# Substitutions in a minibinder against a YhcH/YjgK/YiaL family protein

The target was a YhcH/YjgK/YiaL family protein from Eubacteriales.

Target sequence: MIYTNYQQMERYLGVSDALDTAIHYLKTADLSQLQFGRNDVDGDNVYINRFDYDTLPLDKAAWEGHAQYADIHVLLSGEEKIGVTDVSRLTATTRDEATDFIGYEGPVETWFTMHPGDVLVVFPEDVHMVKVQLNGEAHVQKAVFKVRA

Starting binder: GLSPAERRAEMERQIAAIDAALRRQGANADELLEESLDVARKQMARFGLKSFEEAYDKASDSEYNLIMNALYDIKYQLETRGTVDFKNILSQ

A model of the two together, with the target as the first chain:
Amino acid sequence: MIYTNYQQMERYLGVSDALDTAIHYLKTADLSQLQFGRNDVDGDNVYINRFDYDTLPLDKAAWEGHAQYADIHVLLSGEEKIGVTDVSRLTATTRDEATDFIGYEGPVETWFTMHPGDVLVVFPEDVHMVKVQLNGEAHVQKAVFKVRA
Amino acid sequence: GLSPAERRAEMERQIAAIDAALRRQGANADELLEESLDVARKQMARFGLKSFEEAYDKASDSEYNLIMNALYDIKYQLETRGTVDFKNILSQ
């Protein structure tokens, strides 16, 4: 897991070719030009989903896990918090290989505050809970990079 | 978490709210409502749930919440854009 910002992302070059591609894209791109839905950067190795939502109370939040992809979470606008717990401390429930989704149950160990300019990278071991209200309900414009793990 | 009866009531309220929003915003409300229900069914299928009744009775709280979150996102898009991008919701 990497919690950083746009200015410091280059410190993490050299972890993988796919992550380097995503870091270089994030440095140079105007994310406001992304279409809603999928945007290809390097085919299935690196692509970006753009979407928006209202944040939810904690009791309506859900765990997400991925085996084939790391996520890079960035906000274009709004605020949220993202919970992260290492996979070794959670109980897996359902797996859907077709969508690279694994469900989990267990407690949130760490919360990360997310505003525009913040960057959170979650690898397959970093199970995450997203869309959670930070200071009440907020409208969030989100981009999630899918980076082949 | 919610009981099965409370889950059913919550989901039915949300579906009714989507239906009402669709009827206020234009033609094809019946088709768009069916597509909204298909989004919920696709989320259920991710968890091995074969029906709305199984989602009420058998889903974990996290699984039920993921199904409901798709419906909340549909309503959000209707209210803010006047349209729904169902593929975008499923890609989250």
């Amino acid at each position: 897991m990497i919690y950083t910002n746009y200015q410091q992302m280059e410190r993490y070059l050299g972890v993988s070719d796919a992550l380097d591609t995503a870091i270089h894209y994030l440095k140079t791109a105007d994310l406001s030009q992304l279409q809603f839905g999928r945007n290809d950067v390097d085919g299935d190795n690196v692509y970006i989903n753009r979407f928006d939502y209202d944040t939810l109370p904690l009791d309506k939040a859900a765990w997400e896990g991925h085996a084939q992809y790391a996520d890079i979470h960035v906000l274009l606008s709004g605020e949220e918090k993202i919970g992260v717990t290492d996979v070794s401390r959670l109980t897996a429930t359902t797996r859907d290989e077709a969508t690279d989704f694994i469900g989990y149950e267990g407690p949130v160990e760490t919360w990360f505050t997310m505003h525009p300019g913040d960057v959170l990278v979650v690898f397959p071991e970093d199970v995450h809970m997203v869309k959670v209200q930070l200071n009440g309900e907020a409208h969030v414009q989100k981009a999630v990079f899918k980076v082949r793990a | 978490g919610l009981s099965p009866a409370e889950r059913r009531a919550e989901m039915e309220r949300q579906i009714a709210a989507i239906d009402a929003a669709l009827r206020r915003q234009g033609a094809n409300a019946d088709e768009l409502l069916e597509e909204s229900l298909d989004v919920a069914r696709k989320q259920m299928a991710r968890f091995g749930l074969k029906s709305f009744e199984e989602a009420y009775d058998k889903a974990s709280d996290s699984e039920y919440n993921l199904i409901m979150n798709a419906l909340y996102d549909i309503k959000y898009q209707l209210e803010t854009r006047g349209t729904v991008d169902f593929k975008n919701i499923l890609s989250q």

Every structure and binding effect described here was computed rather than measured.

## Helix 4 and the binder's C-terminal end

Round 1 changed binder Ser62, which lay against target Ala62 and hydrogen-bonded to the backbone of target Trp63, to Ala. On assessment, the variant was predicted to fall far below the starting design, which remained the reference (the best design so far). The model could no longer place the binder with confidence. Alanine lacks a hydroxyl, so the lost hydrogen bond may have helped anchor helix 4.

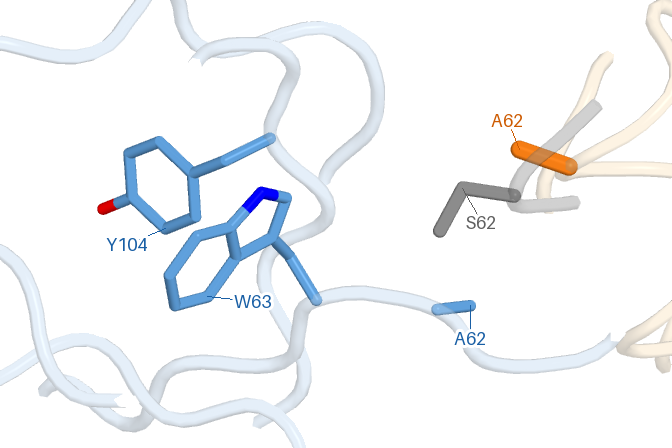
Ser62 to Ala beside target Ala62, Trp63 and Tyr104, with the old side chain gray, the new one orange and target residues blue. The close-ups each come from a single predicted structure, whose polar contacts are dashed; a bond that most other predictions lack is treated as absent in the text.

Round 2 combined Glu79 to Arg with Ser91 to Asn. Glu79 had no stable partner, while Ser91 made a backbone hydrogen bond to target Asn49. Per the model, the pair probably raised affinity greatly, and it became the reference. Arg79 formed a salt bridge with target Asp54, and Asn91 kept the backbone bond. Swapping a negative charge for a positive one near an aspartate seemed the likeliest cause, although neither substitution was tested alone and contacts shifted elsewhere too.

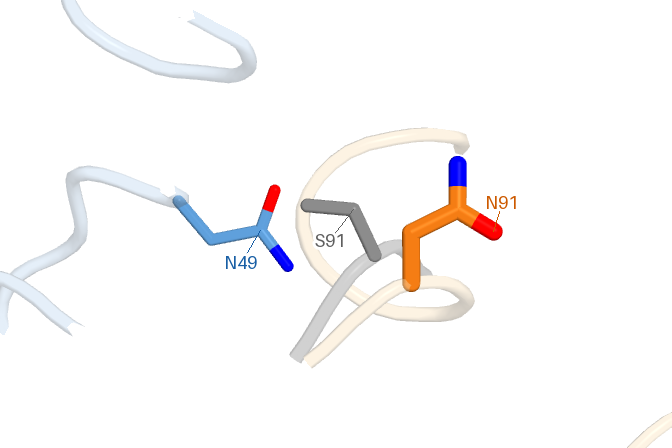
Ser91 to Asn beside target Asn49.

Round 3 changed Tyr76 to Ala. The tyrosine had covered target Asp52, Tyr53, Asp54 and His139, hydrogen-bonding to the histidine. With alanine included, the binder was expected to outbind the reference, so the substitution was kept. Ala76 touched only Tyr53 and Asp54, while binder Glu10 and Arg46 gained salt bridges to target Lys60 and Asp96, respectively. Removing the ring may have let the whole binder settle more comfortably.

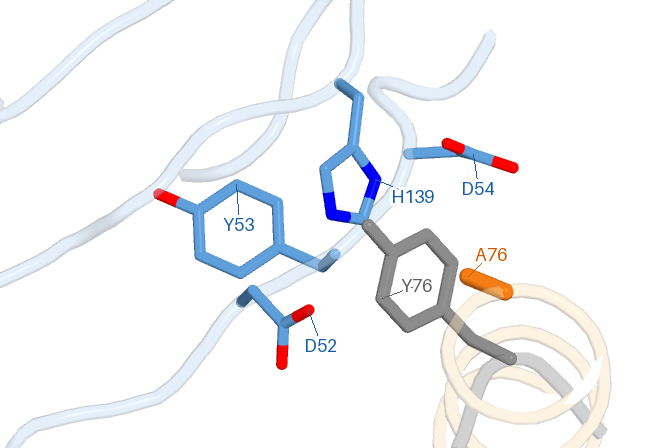
Tyr76 to Ala among target Asp52, Tyr53, Asp54 and His139.

Round 4 paired Asp73 to Leu with Arg81 to Trp. Asp73 had a salt bridge to target Lys131, and Arg81 had one to target Asp52 while leaning on Phe36. The assessment put predicted binding far below the reference. Leu73 only grazed the target, and Trp81 lay against target Phe36, Arg50 and Asp52. Hydrophobic contact apparently could not replace the charge pairs, though the cost of each loss was unresolved.

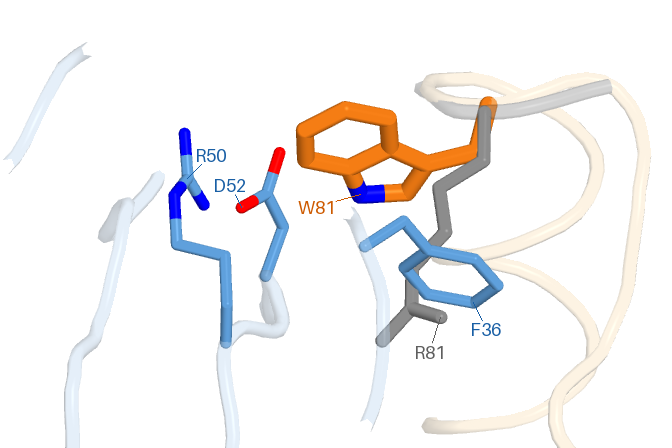
Arg81 to Trp near target Phe36, Arg50 and Asp52, with the old binder overlaid on the new pose.

Round 5 tried Ala76 to Leu and Gln92 to Met. Ala76 had touched target Tyr53 and Asp54, while Gln92 rested on target Phe51 and hydrogen-bonded to Lys131. According to the model, these substitutions probably lowered affinity sharply. Leu76 met target Asp52, Tyr53 and His139, but Met92 made only glancing contacts. Target Lys131 lost both the glutamine's hydrogen bond and its salt bridge with binder Asp73. Those losses, crowding at position 76, or both could have been responsible.

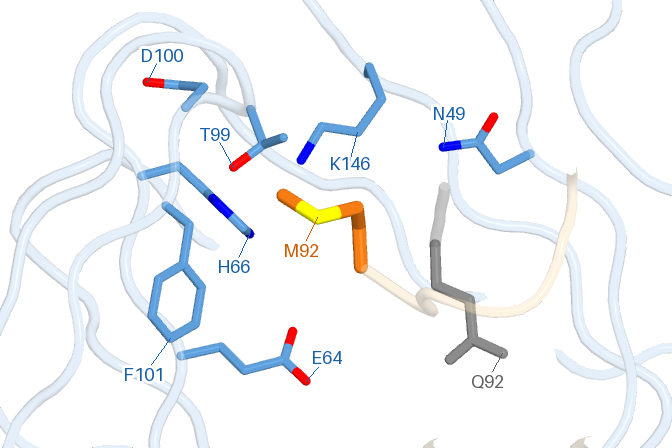
Gln92 to Met with nearby target residues including Asn49, Glu64, His66 and Lys146.

## The first half of helix 4 and the target's Asp52 strand

Round 6 changed Asn69 to Gln and Gln77 to Asn. Asn69 had only brushed target Leu56, Lys60 and Ala62, and Gln77 hydrogen-bonded to target Asp52. As long as both substitutions were present, the binder was predicted to outbind the reference, and both were carried forward. Gln69 reached Leu56 and hydrogen-bonded to the Lys60 backbone, while Asn77 kept the bond to Asp52. Glutamine's extra methylene plausibly closed a gap, but its effect was not isolated.

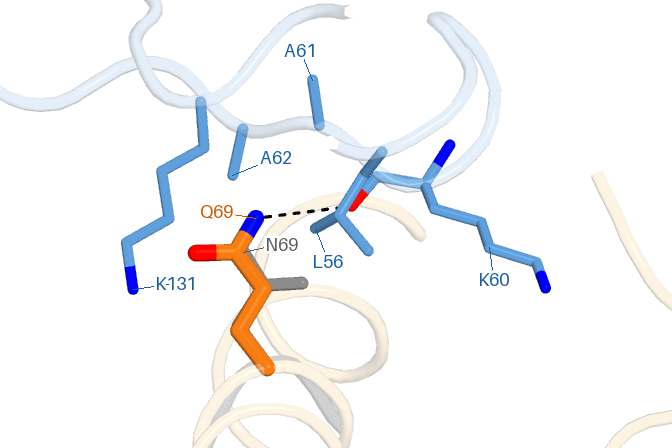
Asn69 to Gln near target Leu56, Lys60, Ala61, Ala62 and Lys131.

Round 7 changed Leu66, which sat against target Ala62 and Phe101, to Phe. When assessed, the binder was predicted to perform like the reference, so leucine stayed. Phe66 kept those neighbors and added target Glu64, while binder Arg46 lost its salt bridge to target Asp96. The site appeared to accept either hydrophobic side chain.

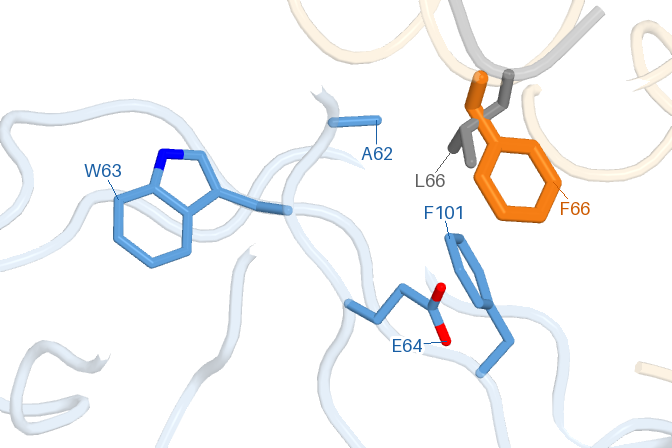
Leu66 to Phe beside target Ala62, Trp63, Glu64 and Phe101.

Round 8 changed Glu63, a hydrogen-bond partner of target Thr94, to Gln. Per the model, this probably left affinity about the same, and it was not adopted. Gln63 bonded to the same threonine, suggesting that the contact did not depend on charge.

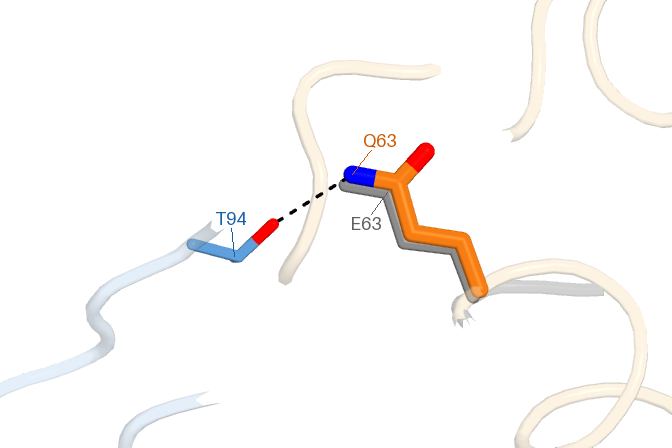
Glu63 to Gln beside target Thr94.

Round 9 combined Asn65 to Trp with Ala76 to His. Asn65 had hydrogen-bonded to the target backbone at Asp59 and Ala61 and lain against Lys60 and Ala61; Ala76 by then only skimmed target Tyr53, Asp54 and His139. With this pair included, the binder was expected to trail the reference by a wide margin. Trp65 retained the Asp59 and Lys60 contacts but lost Ala61, while His76 hydrogen-bonded to target Asp52 and Asp54. The new bonds apparently failed to offset the loss of asparagine's close fit, the added bulk, or both.

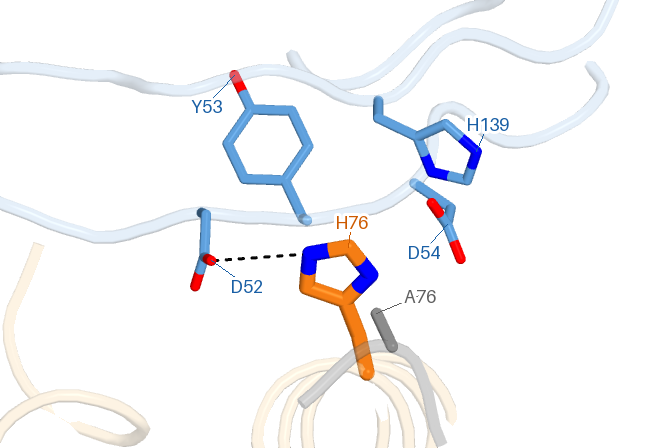
Ala76 to His among target Asp52, Tyr53, Asp54 and His139.

## Helix 5 and the contacts at target Leu56 and His139

Round 10 changed Asn88 to Ile in helix 5. The asparagine had hydrogen-bonded to the backbone of target Arg50 and touched Phe51. On evaluation, predicted binding was close to the reference, which was retained. Ile88 gave up that bond but nestled against target Gly37, Asn49 and Phe51, and binder Tyr72, Asn77 and Thr80 gained hydrogen bonds. The gains and the loss may have cancelled.

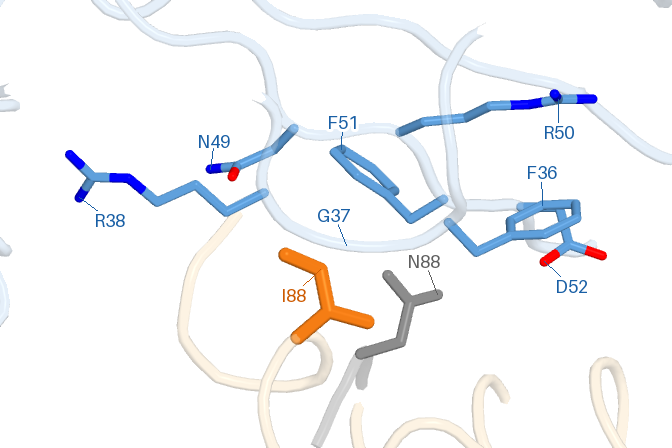
Asn88 to Ile with surrounding target residues including Gly37, Asn49, Arg50 and Phe51.

Round 11 paired Gln69 to Trp with Thr80 to His. Gln69 had engaged target Leu56 and the Lys60 backbone, and Thr80 touched target His139. The model indicated that affinity probably changed little, so neither was kept. Trp69 preserved its contacts and spread onto target Ala61, Ala62, Glu64, Val130 and Lys131, while His80 hydrogen-bonded to target Asp54 and His139. However, binder Arg46 and Phe47 came away from target Phe101, and binder Glu63 lost its hydrogen bond, possibly offsetting the larger footprint.

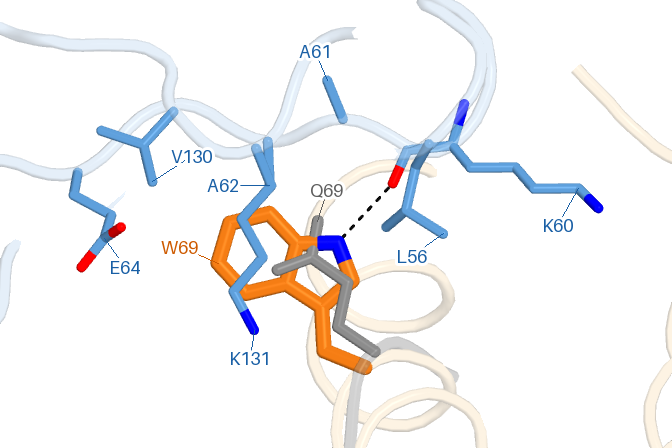
Gln69 to Trp with surrounding target residues including Leu56, Lys60, Val130 and Lys131.

Round 12 changed Asn88 to Met, again replacing the partner of target Arg50 and Phe51. With methionine in place, the binder was predicted to track the reference closely, and asparagine stayed. Met88 touched the same residues as isoleucine had, supporting the idea that nonpolar packing could stand in for the hydrogen bond here.

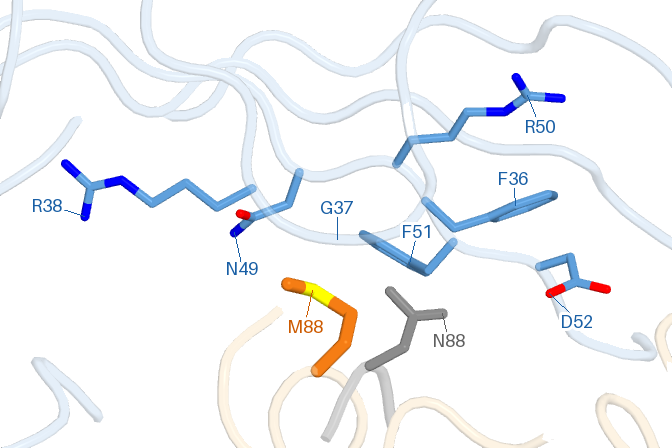
Asn88 to Met with surrounding target residues including Gly37, Asn49, Arg50 and Phe51.

## The middle of helix 4, its start and helix 2

Round 13 tried Tyr72 to His and Ala76 to Met. Tyr72 had lain across target Leu56 and Lys60, while Ala76 made only faint contact around target Asp54. Once assessed, the binder was predicted to underperform the reference badly. His72 kept Leu56 but lost Lys60. Met76 pressed against target Asp52, Asp54 and His139, and binder Asn77 and Thr80 lost their contacts with that patch. This again suggested crowding at position 76, though the smaller ring at 72 may also have mattered.

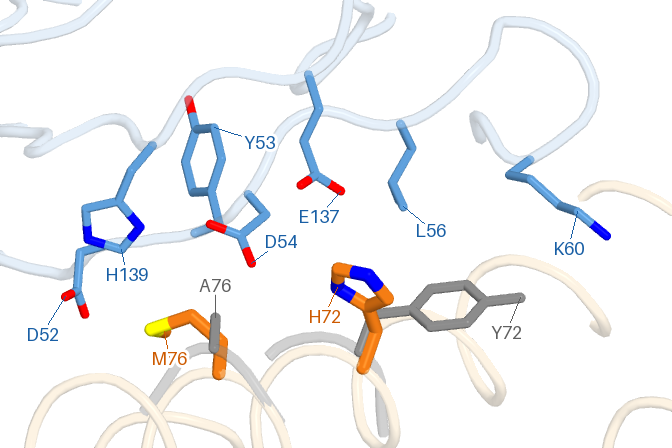
Tyr72 to His and Ala76 to Met with target residues including Asp52, Asp54, Leu56, Lys60 and His139.

Round 14 combined Ser62 to Ala with Asp73 to Leu. In this reference, Ser62 only grazed target Ala62, Trp63, Tyr104 and Glu105, while Asp73 still paired with target Lys131. Per the model, the combination probably lowered affinity. Binder Ala62 made little contact, Leu73 lay on target Tyr53 with no salt bridge, and binder Asn88 lost its contacts. The missing charge pair was a plausible cause, but the contacts did not explain why the drop was milder than in rounds 1 and 4.

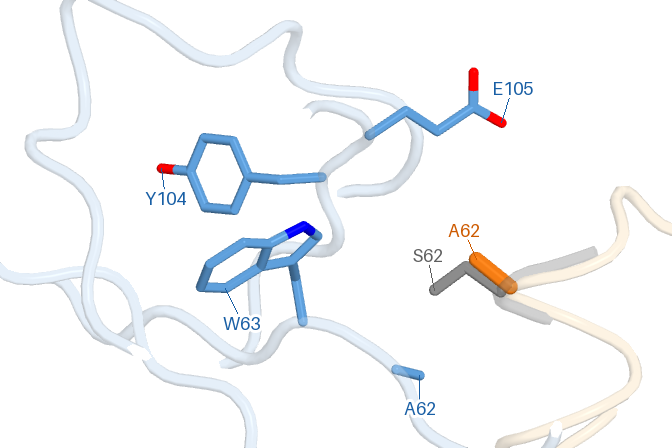
Ser62 to Ala near target Ala62, Trp63, Tyr104 and Glu105.

Round 15 changed Phe47 to Ile and Asp73 to Phe. Phe47, in helix 2, had rested on target Thr94 and Phe101, and Asp73 bridged to target Lys131. With both substitutions included, the binder was expected to bind far more weakly than the reference. It adopted a different pose, with Ile47 faintly touching target Leu56 and Lys60, and Phe73 against target Phe36, Gly37, Asn49 and Phe51. Losing the aromatic contact, the salt bridge or both may have unseated it.

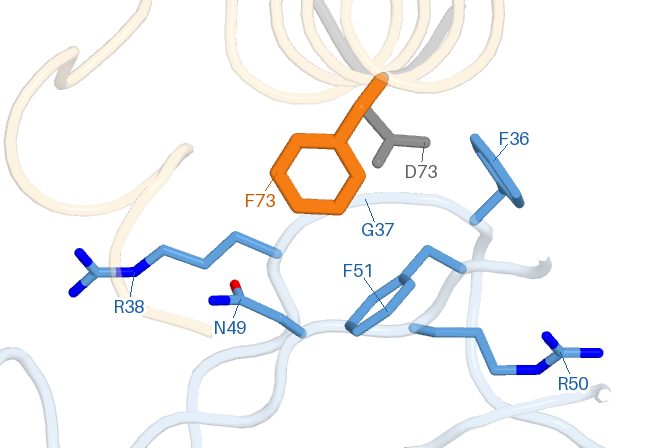
Asp73 to Phe near target Phe36, Gly37, Asn49 and Phe51, with the old binder overlaid on the new pose.

## The whole interface

The best design came from round 6 and carried Asn69 to Gln, Tyr76 to Ala, Gln77 to Asn, Glu79 to Arg and Ser91 to Asn. It was predicted to bind far better than the starting design, with a confidently modelled interface.

Final binder: GLSPAERRAEMERQIAAIDAALRRQGANADELLEESLDVARKQMARFGLKSFEEAYDKASDSEYNLIMQALYDIKANLRTRGTVDFKNILNQ

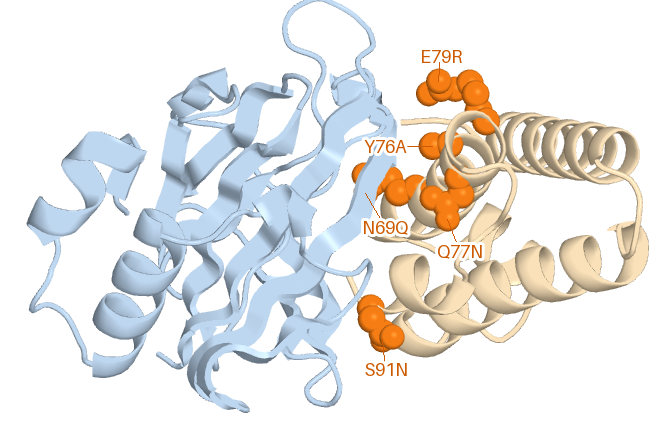
The final complex, with the target pale blue, the binder pale orange and side chains that differ from the start as orange spheres.

The predictions favored complementary charges along helix 4, with binder Asp73, Arg79 and Arg81 facing target Lys131, Asp54 and Asp52, respectively. Every variant lacking Asp73 fared worse, although each carried another substitution. The preferred design also placed amides at 65 and 69 against the target backbone around Lys60, Tyr72 across target Leu56 and Lys60, and hydrophobic Phe47 and Leu66 on target Phe101. Gln92 gave target Lys131 a further polar partner.

Alanine was favored at 76: it beat tyrosine directly, and leucine, histidine and methionine each appeared in pairs that fared far worse. Serine was preferred to alanine at 62. There was latitude, without predicted gain, for Gln at 63, Phe at 66, Ile or Met at 88, and Trp69 together with His80. Overall, the predictions argued against filling position 76 or trading salt bridges for hydrophobic bulk.